Mutating a minibinder against a Bacillaceae spore coat protein

The target is a spore coat protein from Bacillaceae, or possibly one domain of it.

Target sequence: MATQYMGYHETLDLHEIMMFKNLCLTKSSSMNALVQDEELGRILSRDIDKTSKQINRLQQFITDRGAQS

Starting binder sequence: MSEKEKKEKKIAQIIIAFRALRNIMTNALTDAKAKKIAKAAGLPIIPDEGISEELLEEAMKLLEKIMKESPEEAKEFIKFIKQ

Computed backbone of the complex, before any changes:
Amino acid sequence: MATQYMGYHETLDLHEIMMFKNLCLTKSSSMNALVQDEELGRILSRDIDKTSKQINRLQQFITDRGAQS
Amino acid sequence: MSEKEKKEKKIAQIIIAFRALRNIMTNALTDAKAKKIAKAAGLPIIPDEGISEELLEEAMKLLEKIMKESPEEAKEFIKFIKQ
């Protein structure tokens, strides 16, 4: 019982981080649409790509753990 | 385009670069927290291979370069953020 409950708390924490990363992704995408500096545009594109992959991995973890529980 | 409009446009680009830096920094902090939670839960951690550190360094250098290239606009920006 305690182990399953502790995993639930950690899942909620990871879900919160995923939501924060979705906000970061939205902000980077908005800034990328306004940026004129090509170097900054490349930095933002790499940030968007990295953050998108991290969100997908977090979502997969949450989904897999929820399905098993 | 007037000189005032050119100055305002440069200030806006400095602001965008600064906000991008803050956003990348905030995201990097969530990377560290996610790794800590995943480790505590026994979940696999997939390293970012230093991508967050690279992006932060590149963004900081770029902001510094932009501010050096536009010193009057950089002064105006600094006054704005110190309020």

Every structure and every effect on binding described here is a computed prediction, not a measurement.

1. How does p.Asn23Ile + p.Glu58Ile compare with the starting binder, the first parent sequence? In helix 1, binder Asn23 hydrogen-bonds to target Ser28 and the Cys24 backbone and touches Lys27 and Met31. In helix 2, binder Glu58 salt-bridges target Arg46 and touches Ile43. Result: It ranks far worse. Both isoleucines keep the packing but cannot make the polar bonds, and either loss could explain the drop.

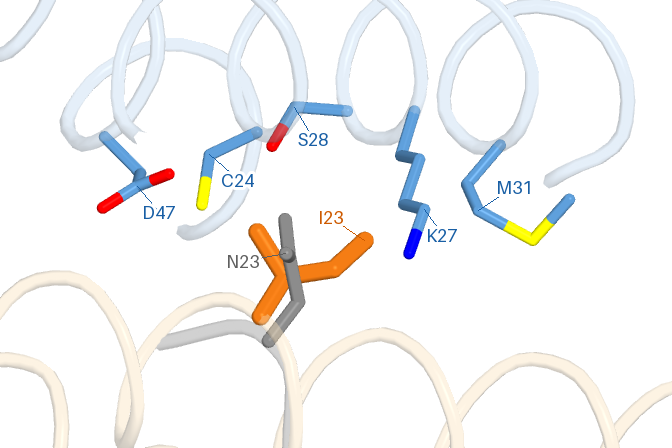
p.Asn23Ile, with the old side chain gray, the new one orange, and target Cys24, Lys27, Ser28 and Met31 blue. Each close-up shows one of several predicted models, with close polar atoms joined by dashes; only those that persist from model to model count as bonds in the text.

2. What does p.Asn23Gln + p.Glu58Trp do at the same positions? It lengthens the amide that bonds to target Cys24 and Ser28 and replaces the partner of target Arg46 with a bulky aromatic. Result: Predicted binding is greatly reduced. The variant cannot be placed reliably on the target, so contacts offer no explanation.

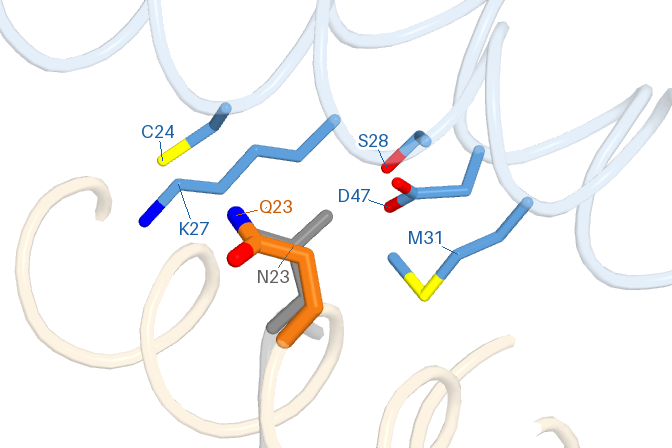
p.Asn23Gln beside target Cys24, Lys27, Ser28 and Met31.

3. How does p.Asn27Asp + p.Asp31Tyr fare in helix 1? Binder Asn27 hydrogen-bonds to target Lys21 and Thr51, while binder Asp31 salt-bridges target Lys21 and Lys50 and hydrogen-bonds to Gln54. Result: The pair ranks much lower. Binder Asp27 pairs with target Lys21 but lies near the negative Asp47, and binder Tyr31 merely rests against target Gln54. Charge repulsion, the lost salt bridges or both are probably responsible.

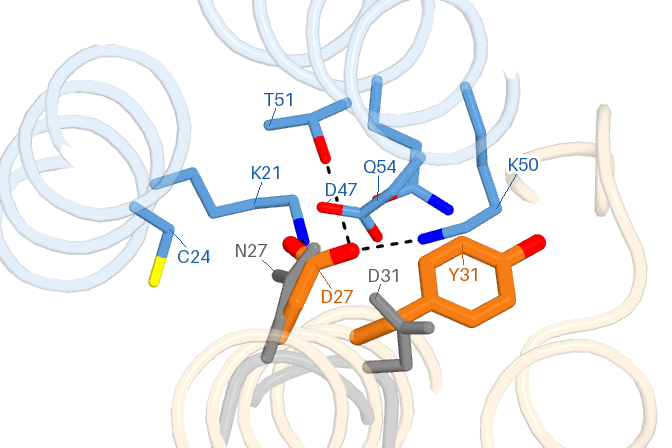
p.Asn27Asp + p.Asp31Tyr among target Lys21, Asp47, Lys50, Thr51 and Gln54.

4. What follows from p.Lys9Leu + p.Gln13Glu, early in helix 1? Binder Lys9 grazes target Gln36, and binder Gln13 lies against that residue and hydrogen-bonds to its backbone. Result: Predicted binding is essentially unchanged, and the parent sequence stays. Neither new residue holds a lasting contact, which suggests that the bond to target Gln36 contributes little.

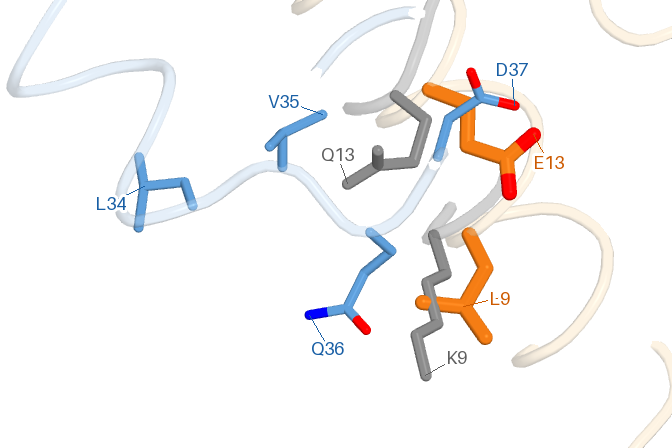
p.Lys9Leu + p.Gln13Glu near target Leu34, Val35, Gln36 and Asp37.

5. What is the effect of p.Leu55Gln + p.Glu58Met in helix 2? Binder Leu55 sits against target Ile43, Arg46 and Asp47, and binder Glu58 pairs with target Arg46. Result: The variant is a poorer predicted binder. Binder Gln55 only skims the target, and Met58 keeps the contact with target Ile43 without the salt bridge. Binder Ser52 and Glu54 also lose polar bonds, so this stretch of helix seems to loosen.

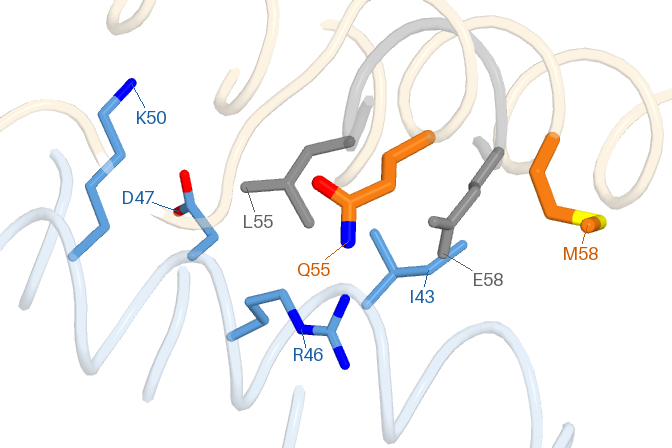
p.Leu55Gln + p.Glu58Met facing target Ile43, Arg46, Asp47 and Lys50.

6. What happens with p.Ile16Leu + p.Ile37Leu in helix 1? Binder Ile16 touches target Met31 and Leu34, and binder Ile37 touches target Glu10, Asp13 and Leu14. Result: It ranks about the same and is not kept. Both leucines preserve these contacts, and binder Leu16 also reaches target Val35 and Leu40. The two sites appear to accept either shape of hydrophobic side chain.

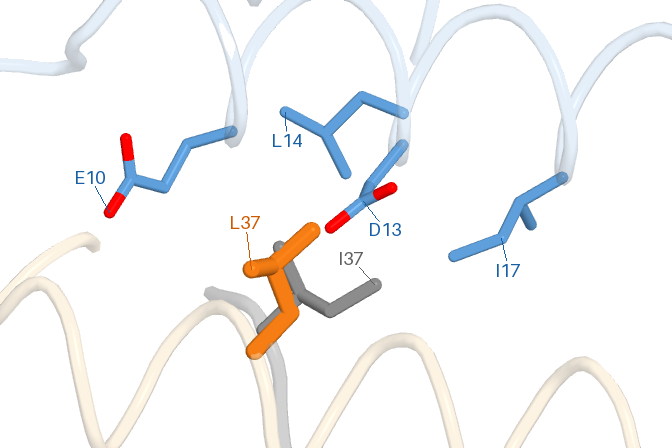
p.Ile37Leu with target Glu10, Asp13, Leu14 and Ile17.

7. Where does p.Gln13Asp + p.Asn27Ser rank? Binder Gln13 bonds to the target's Gln36 backbone, and binder Asn27 bonds to target Lys21 and Thr51 while touching Cys24. Result: It ranks lower than the parent sequence. Binder Asp13 has no stable partner, and Ser27 makes only glancing contacts. Since losing the position 13 bond is tolerated in round 4, the likelier cause is that serine is too short to link target Lys21 and Thr51.

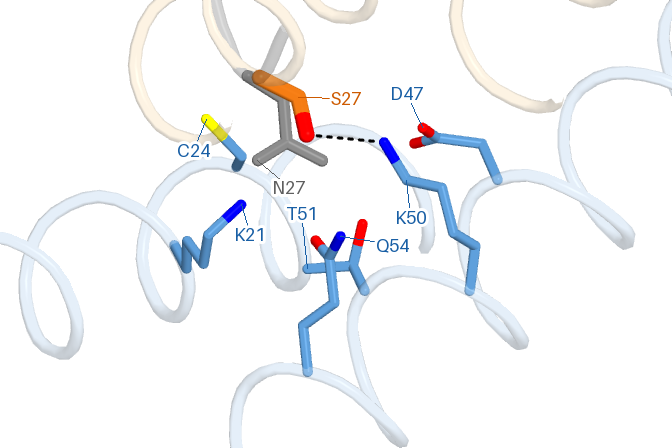
p.Asn27Ser amid target Lys21, Cys24, Asp47, Lys50 and Thr51.

8. What comes of p.Pro47Met + p.Lys65Glu? Binder Pro47, in the loop between the helices, has no consistent target contact, and binder Lys65 in helix 2 brushes target Glu39. Result: Predicted binding is improved, and this becomes the parent sequence. Binder Met47 lies against target Gln54 and Leu58, with a backbone hydrogen bond to Gln54. Nearby, binder Ile45 meets target Phe61 and the binder's Ile46 backbone bonds to target Arg57. Binder Glu65 sits by the like-charged target Glu39, so the loop is the more plausible source of the gain, though neither mutation is tested alone.

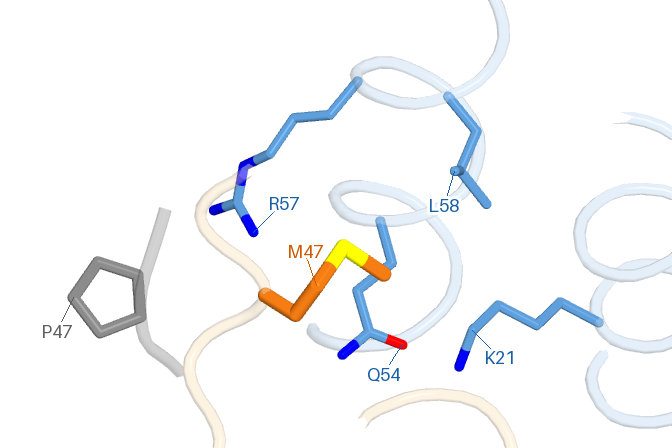
p.Pro47Met by target Gln54, Arg57 and Leu58, with the old binder superimposed on the new pose.

9. How does the new parent sequence respond to p.Ala20Met + p.Glu65Asp? Binder Ala20 in helix 1 touches target Met31, and binder Glu65 is close to target Glu39. Result: The variant ranks worse. Binder Met20 adds target Leu40, Ile43 and Leu44 to its contacts, Asp65 has no steady partner, and binder Leu62 leaves target Asp37. Methionine may crowd the space between the helices, but the contacts do not settle the cause.

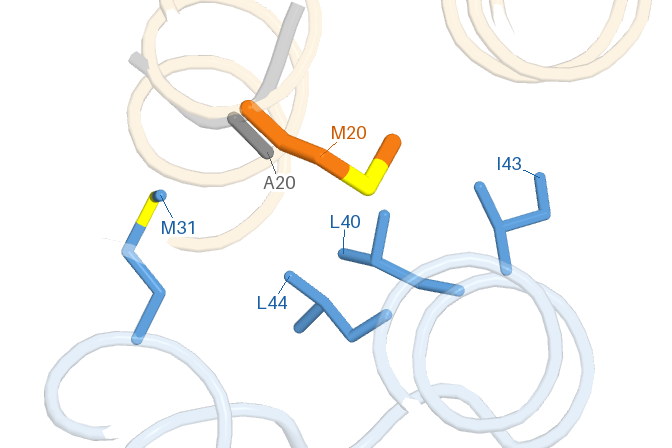
p.Ala20Met against target Met31, Leu40, Ile43 and Leu44.

10. What about p.Ala20Val + p.Asp48Asn? Binder Ala20 meets target Met31, and binder Asp48 in the loop salt-bridges target Arg57. Result: These mutations are predicted to weaken binding. Binder Val20 additionally reaches target Leu40 and Leu44, but the neutral Asn48 loses the salt bridge, and binder Glu54 parts from target Arg46. Added bulk and lost charge are both possible causes.

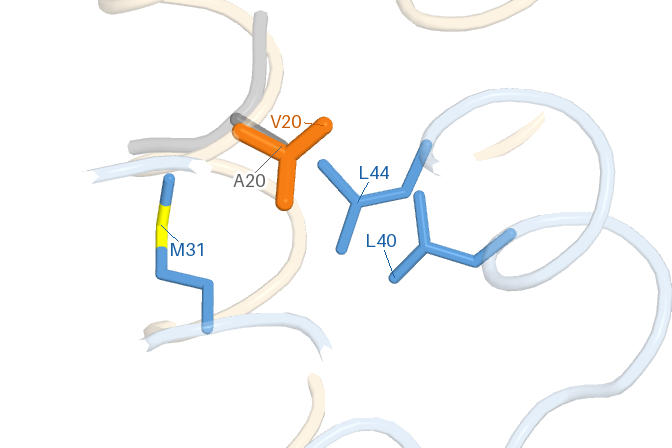
p.Ala20Val next to target Met31, Leu40 and Leu44.

11. How does p.Gln13Leu + p.Lys33Gln compare? Binder Gln13 bonds to the target's Gln36 backbone, and binder Lys33, further along helix 1, leans on target Ile17. Result: It is a far poorer predicted binder. No trustworthy arrangement of the complex emerges, so the cause is unclear and cannot be assigned to either mutation.

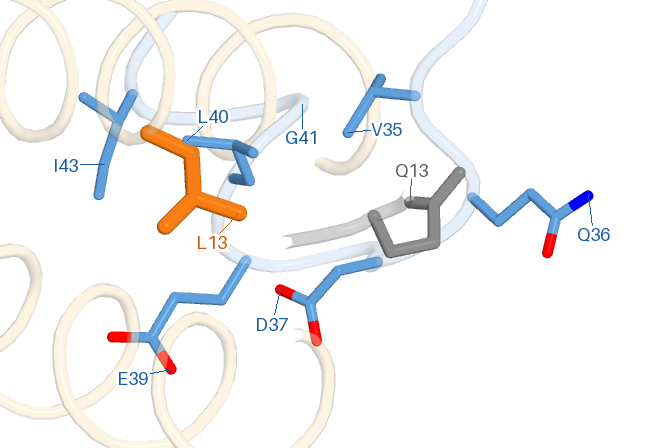
p.Gln13Leu near target Val35, Gln36, Asp37 and Leu40, with the variant superimposed on the earlier design's pose.

12. What does p.Arg19Phe + p.Ser52Asp do? Binder Arg19 in helix 1 just reaches target Met31, and binder Ser52 in helix 2 hydrogen-bonds to target Lys50. Result: Predicted binding is sharply reduced. Binder Phe19 remains marginal, while Asp52 trades the hydrogen bond for a salt bridge with target Arg46. That arginine loses binder Glu54, and the binder loop gives up contacts with target Arg57 and Phe61. The new acid may compete with an existing pairing, although phenylalanine could also contribute.

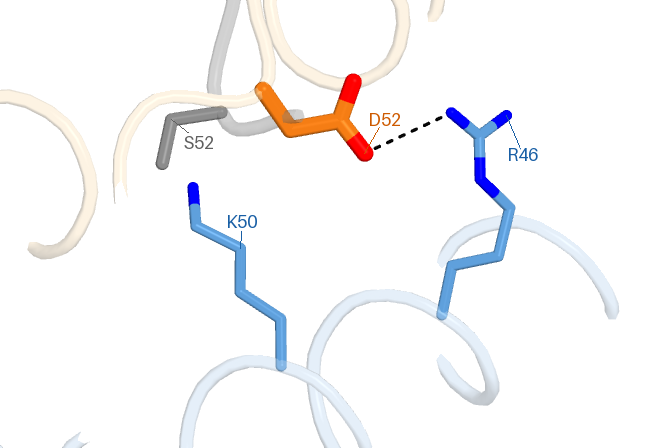
p.Ser52Asp with target Arg46 and Lys50.

13. Where does p.Asn23Ser + p.Met47Phe stand? Binder Asn23 combines hydrogen bonds with packing against target Cys24, Lys27 and Met31, and binder Met47 engages target Gln54 and Leu58. Result: It ranks far lower. Binder Ser23 keeps the hydrogen bonds but loses the packing. Binder Phe47 touches target Lys21, Gln54 and Leu58 but lacks the backbone bond. Read with round 1, this suggests that position 23 needs both bonding and packing, though a second mutation clouds each case.

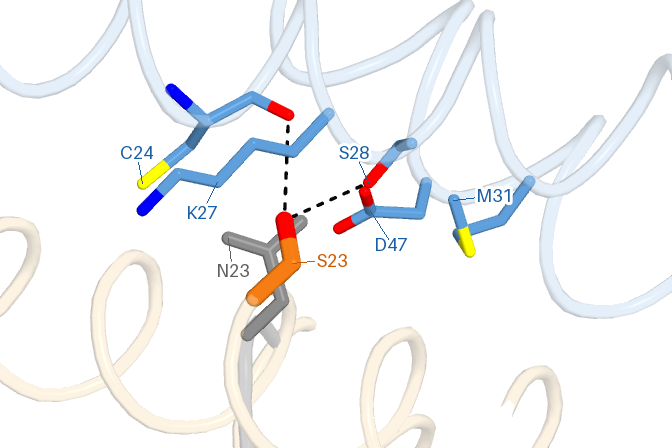
p.Asn23Ser opposite target Cys24, Lys27, Ser28 and Met31.

14. What happens when p.Asp48Ala + p.Glu65Leu replaces two acids? Binder Asp48 pairs with target Arg57, whereas binder Glu65 faces the similarly charged target Glu39. Result: The variant ranks much worse. Binder Ala48 hardly reaches the arginine, Leu65 makes no lasting contact, and binder Ile45 and Ile46 lose their links to target Phe61 and Arg57. As in round 10, the missing salt bridge is a suspect, and here it may let the loop shift.

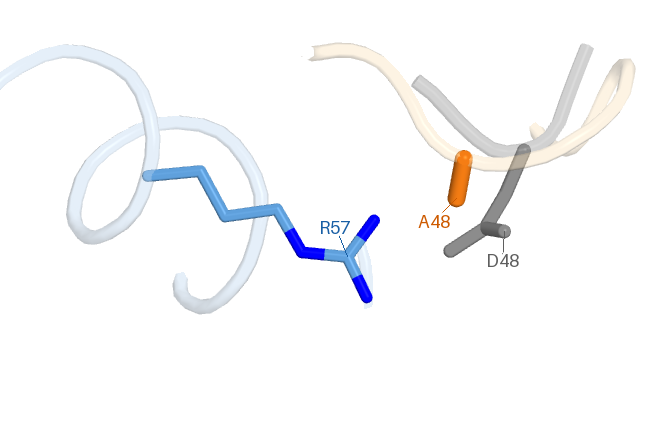
p.Asp48Ala beside target Arg57.

15. How does p.Ala20Val + p.Met47Tyr fare? Binder Ala20 contacts target Met31, and binder Met47 lies across target Gln54 and Leu58. Result: Predicted binding is reduced. Binder Val20 again adds target Leu40 and Leu44, while Tyr47 only grazes target Gln54 and the loop sheds contacts with target Arg57 and Phe61. A rigid ring may fit less well than flexible methionine, though valine could share the blame.

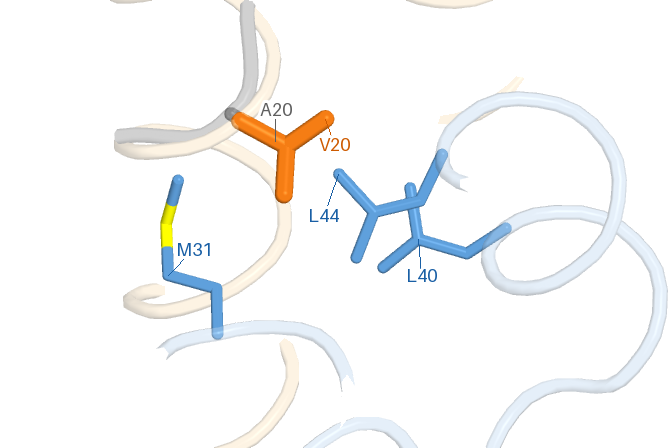
p.Ala20Val facing target Met31, Leu40 and Leu44.

16. What is the effect of p.Pro44Glu + p.Ile66Val? Binder Pro44 in the loop has no steady contact in this parent sequence, and binder Ile66 in helix 2 skims target Asp37. Result: The pair ranks higher and is carried forward. Binder Glu44 only brushes target Phe61, and Val66 still skims target Asp37. Elsewhere, binder Ala38, Ala41 and Leu43 gain contacts with target Phe61, Met6 and Gln4, respectively. Removing proline's backbone constraint may let its neighbours settle against the target, but the two mutations are not separated.

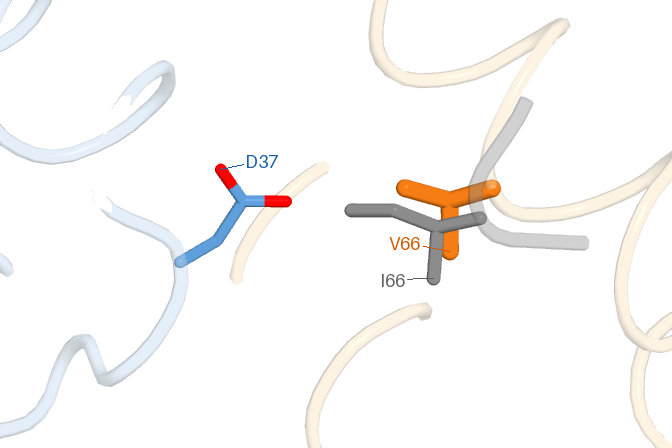
p.Ile66Val near target Asp37.

17. What follows from p.Ile46Val + p.Leu55Phe? Binder Ile46 in the loop now lightly touches target Arg57, and binder Leu55 rests on target Ile43, Arg46, Asp47 and Lys50. Result: This is a poorer predicted binder, so the parent sequence stays. Binder Val46 still grazes the arginine, and Phe55 loses target Lys50. The bonds from binder Asp48 to target Arg57 and from binder Ser52 to target Lys50 also disappear, perhaps because the larger ring displaces this segment.

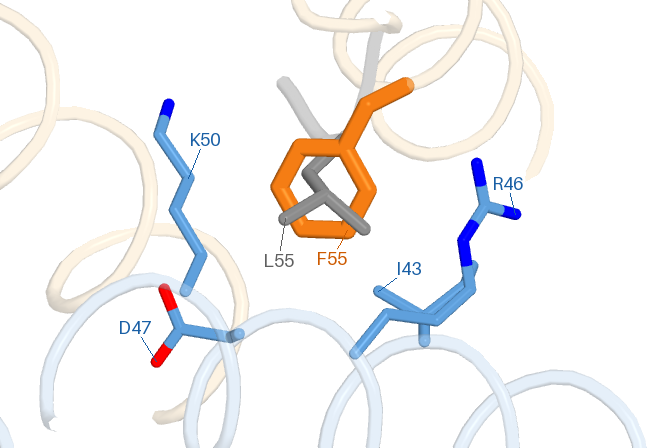
p.Leu55Phe against target Ile43, Arg46, Asp47 and Lys50.

The best design overall comes from round 16 and carries p.Pro44Glu + p.Pro47Met + p.Lys65Glu + p.Ile66Val. It ranks far better than the starting binder, and its interface is predicted with confidence.

Final binder sequence: MSEKEKKEKKIAQIIIAFRALRNIMTNALTDAKAKKIAKAAGLEIIMDEGISEELLEEAMKLLEEVMKESPEEAKEFIKFIKQ

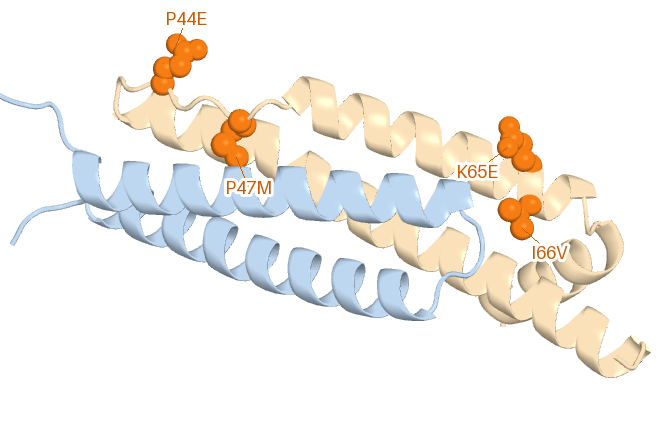
The whole final complex, with the target pale blue, the binder pale orange and the side chains that differ from the start as orange spheres.

What does this target want from a binder? Because every round pairs two mutations, preferences at single positions are inferences. In helix 1, the predictions favor a closely fitted polar centre: binder Asn23 against target Cys24 and Ser28, a neutral Asn27 linking target Lys21 and Thr51, and an acidic Asp31 for target Lys21 and Gln54. On either side they favor a small residue at binder position 20 and accept isoleucine or leucine at 16 and 37.

In the binder loop, they favor methionine at 47 against target Gln54 and Leu58, an acid at 48 for target Arg57, and hydrophobic Leu43 and Ile45 around target Phe61. Both gains include the replacement of a loop proline. In helix 2, they favor binder Ser52 for target Lys50, aliphatic Leu55 and Leu62 by target Ile43, and acidic Glu54 and Glu58 for target Arg46.

The predictions disfavor designs that disturb the polar centre, enlarge binder position 20, put aromatic rings at 47 or 55, or remove the acids at 48 and 58. Extra contacts alone do not ensure better predicted binding, especially when existing hydrogen bonds or salt bridges are lost along the way.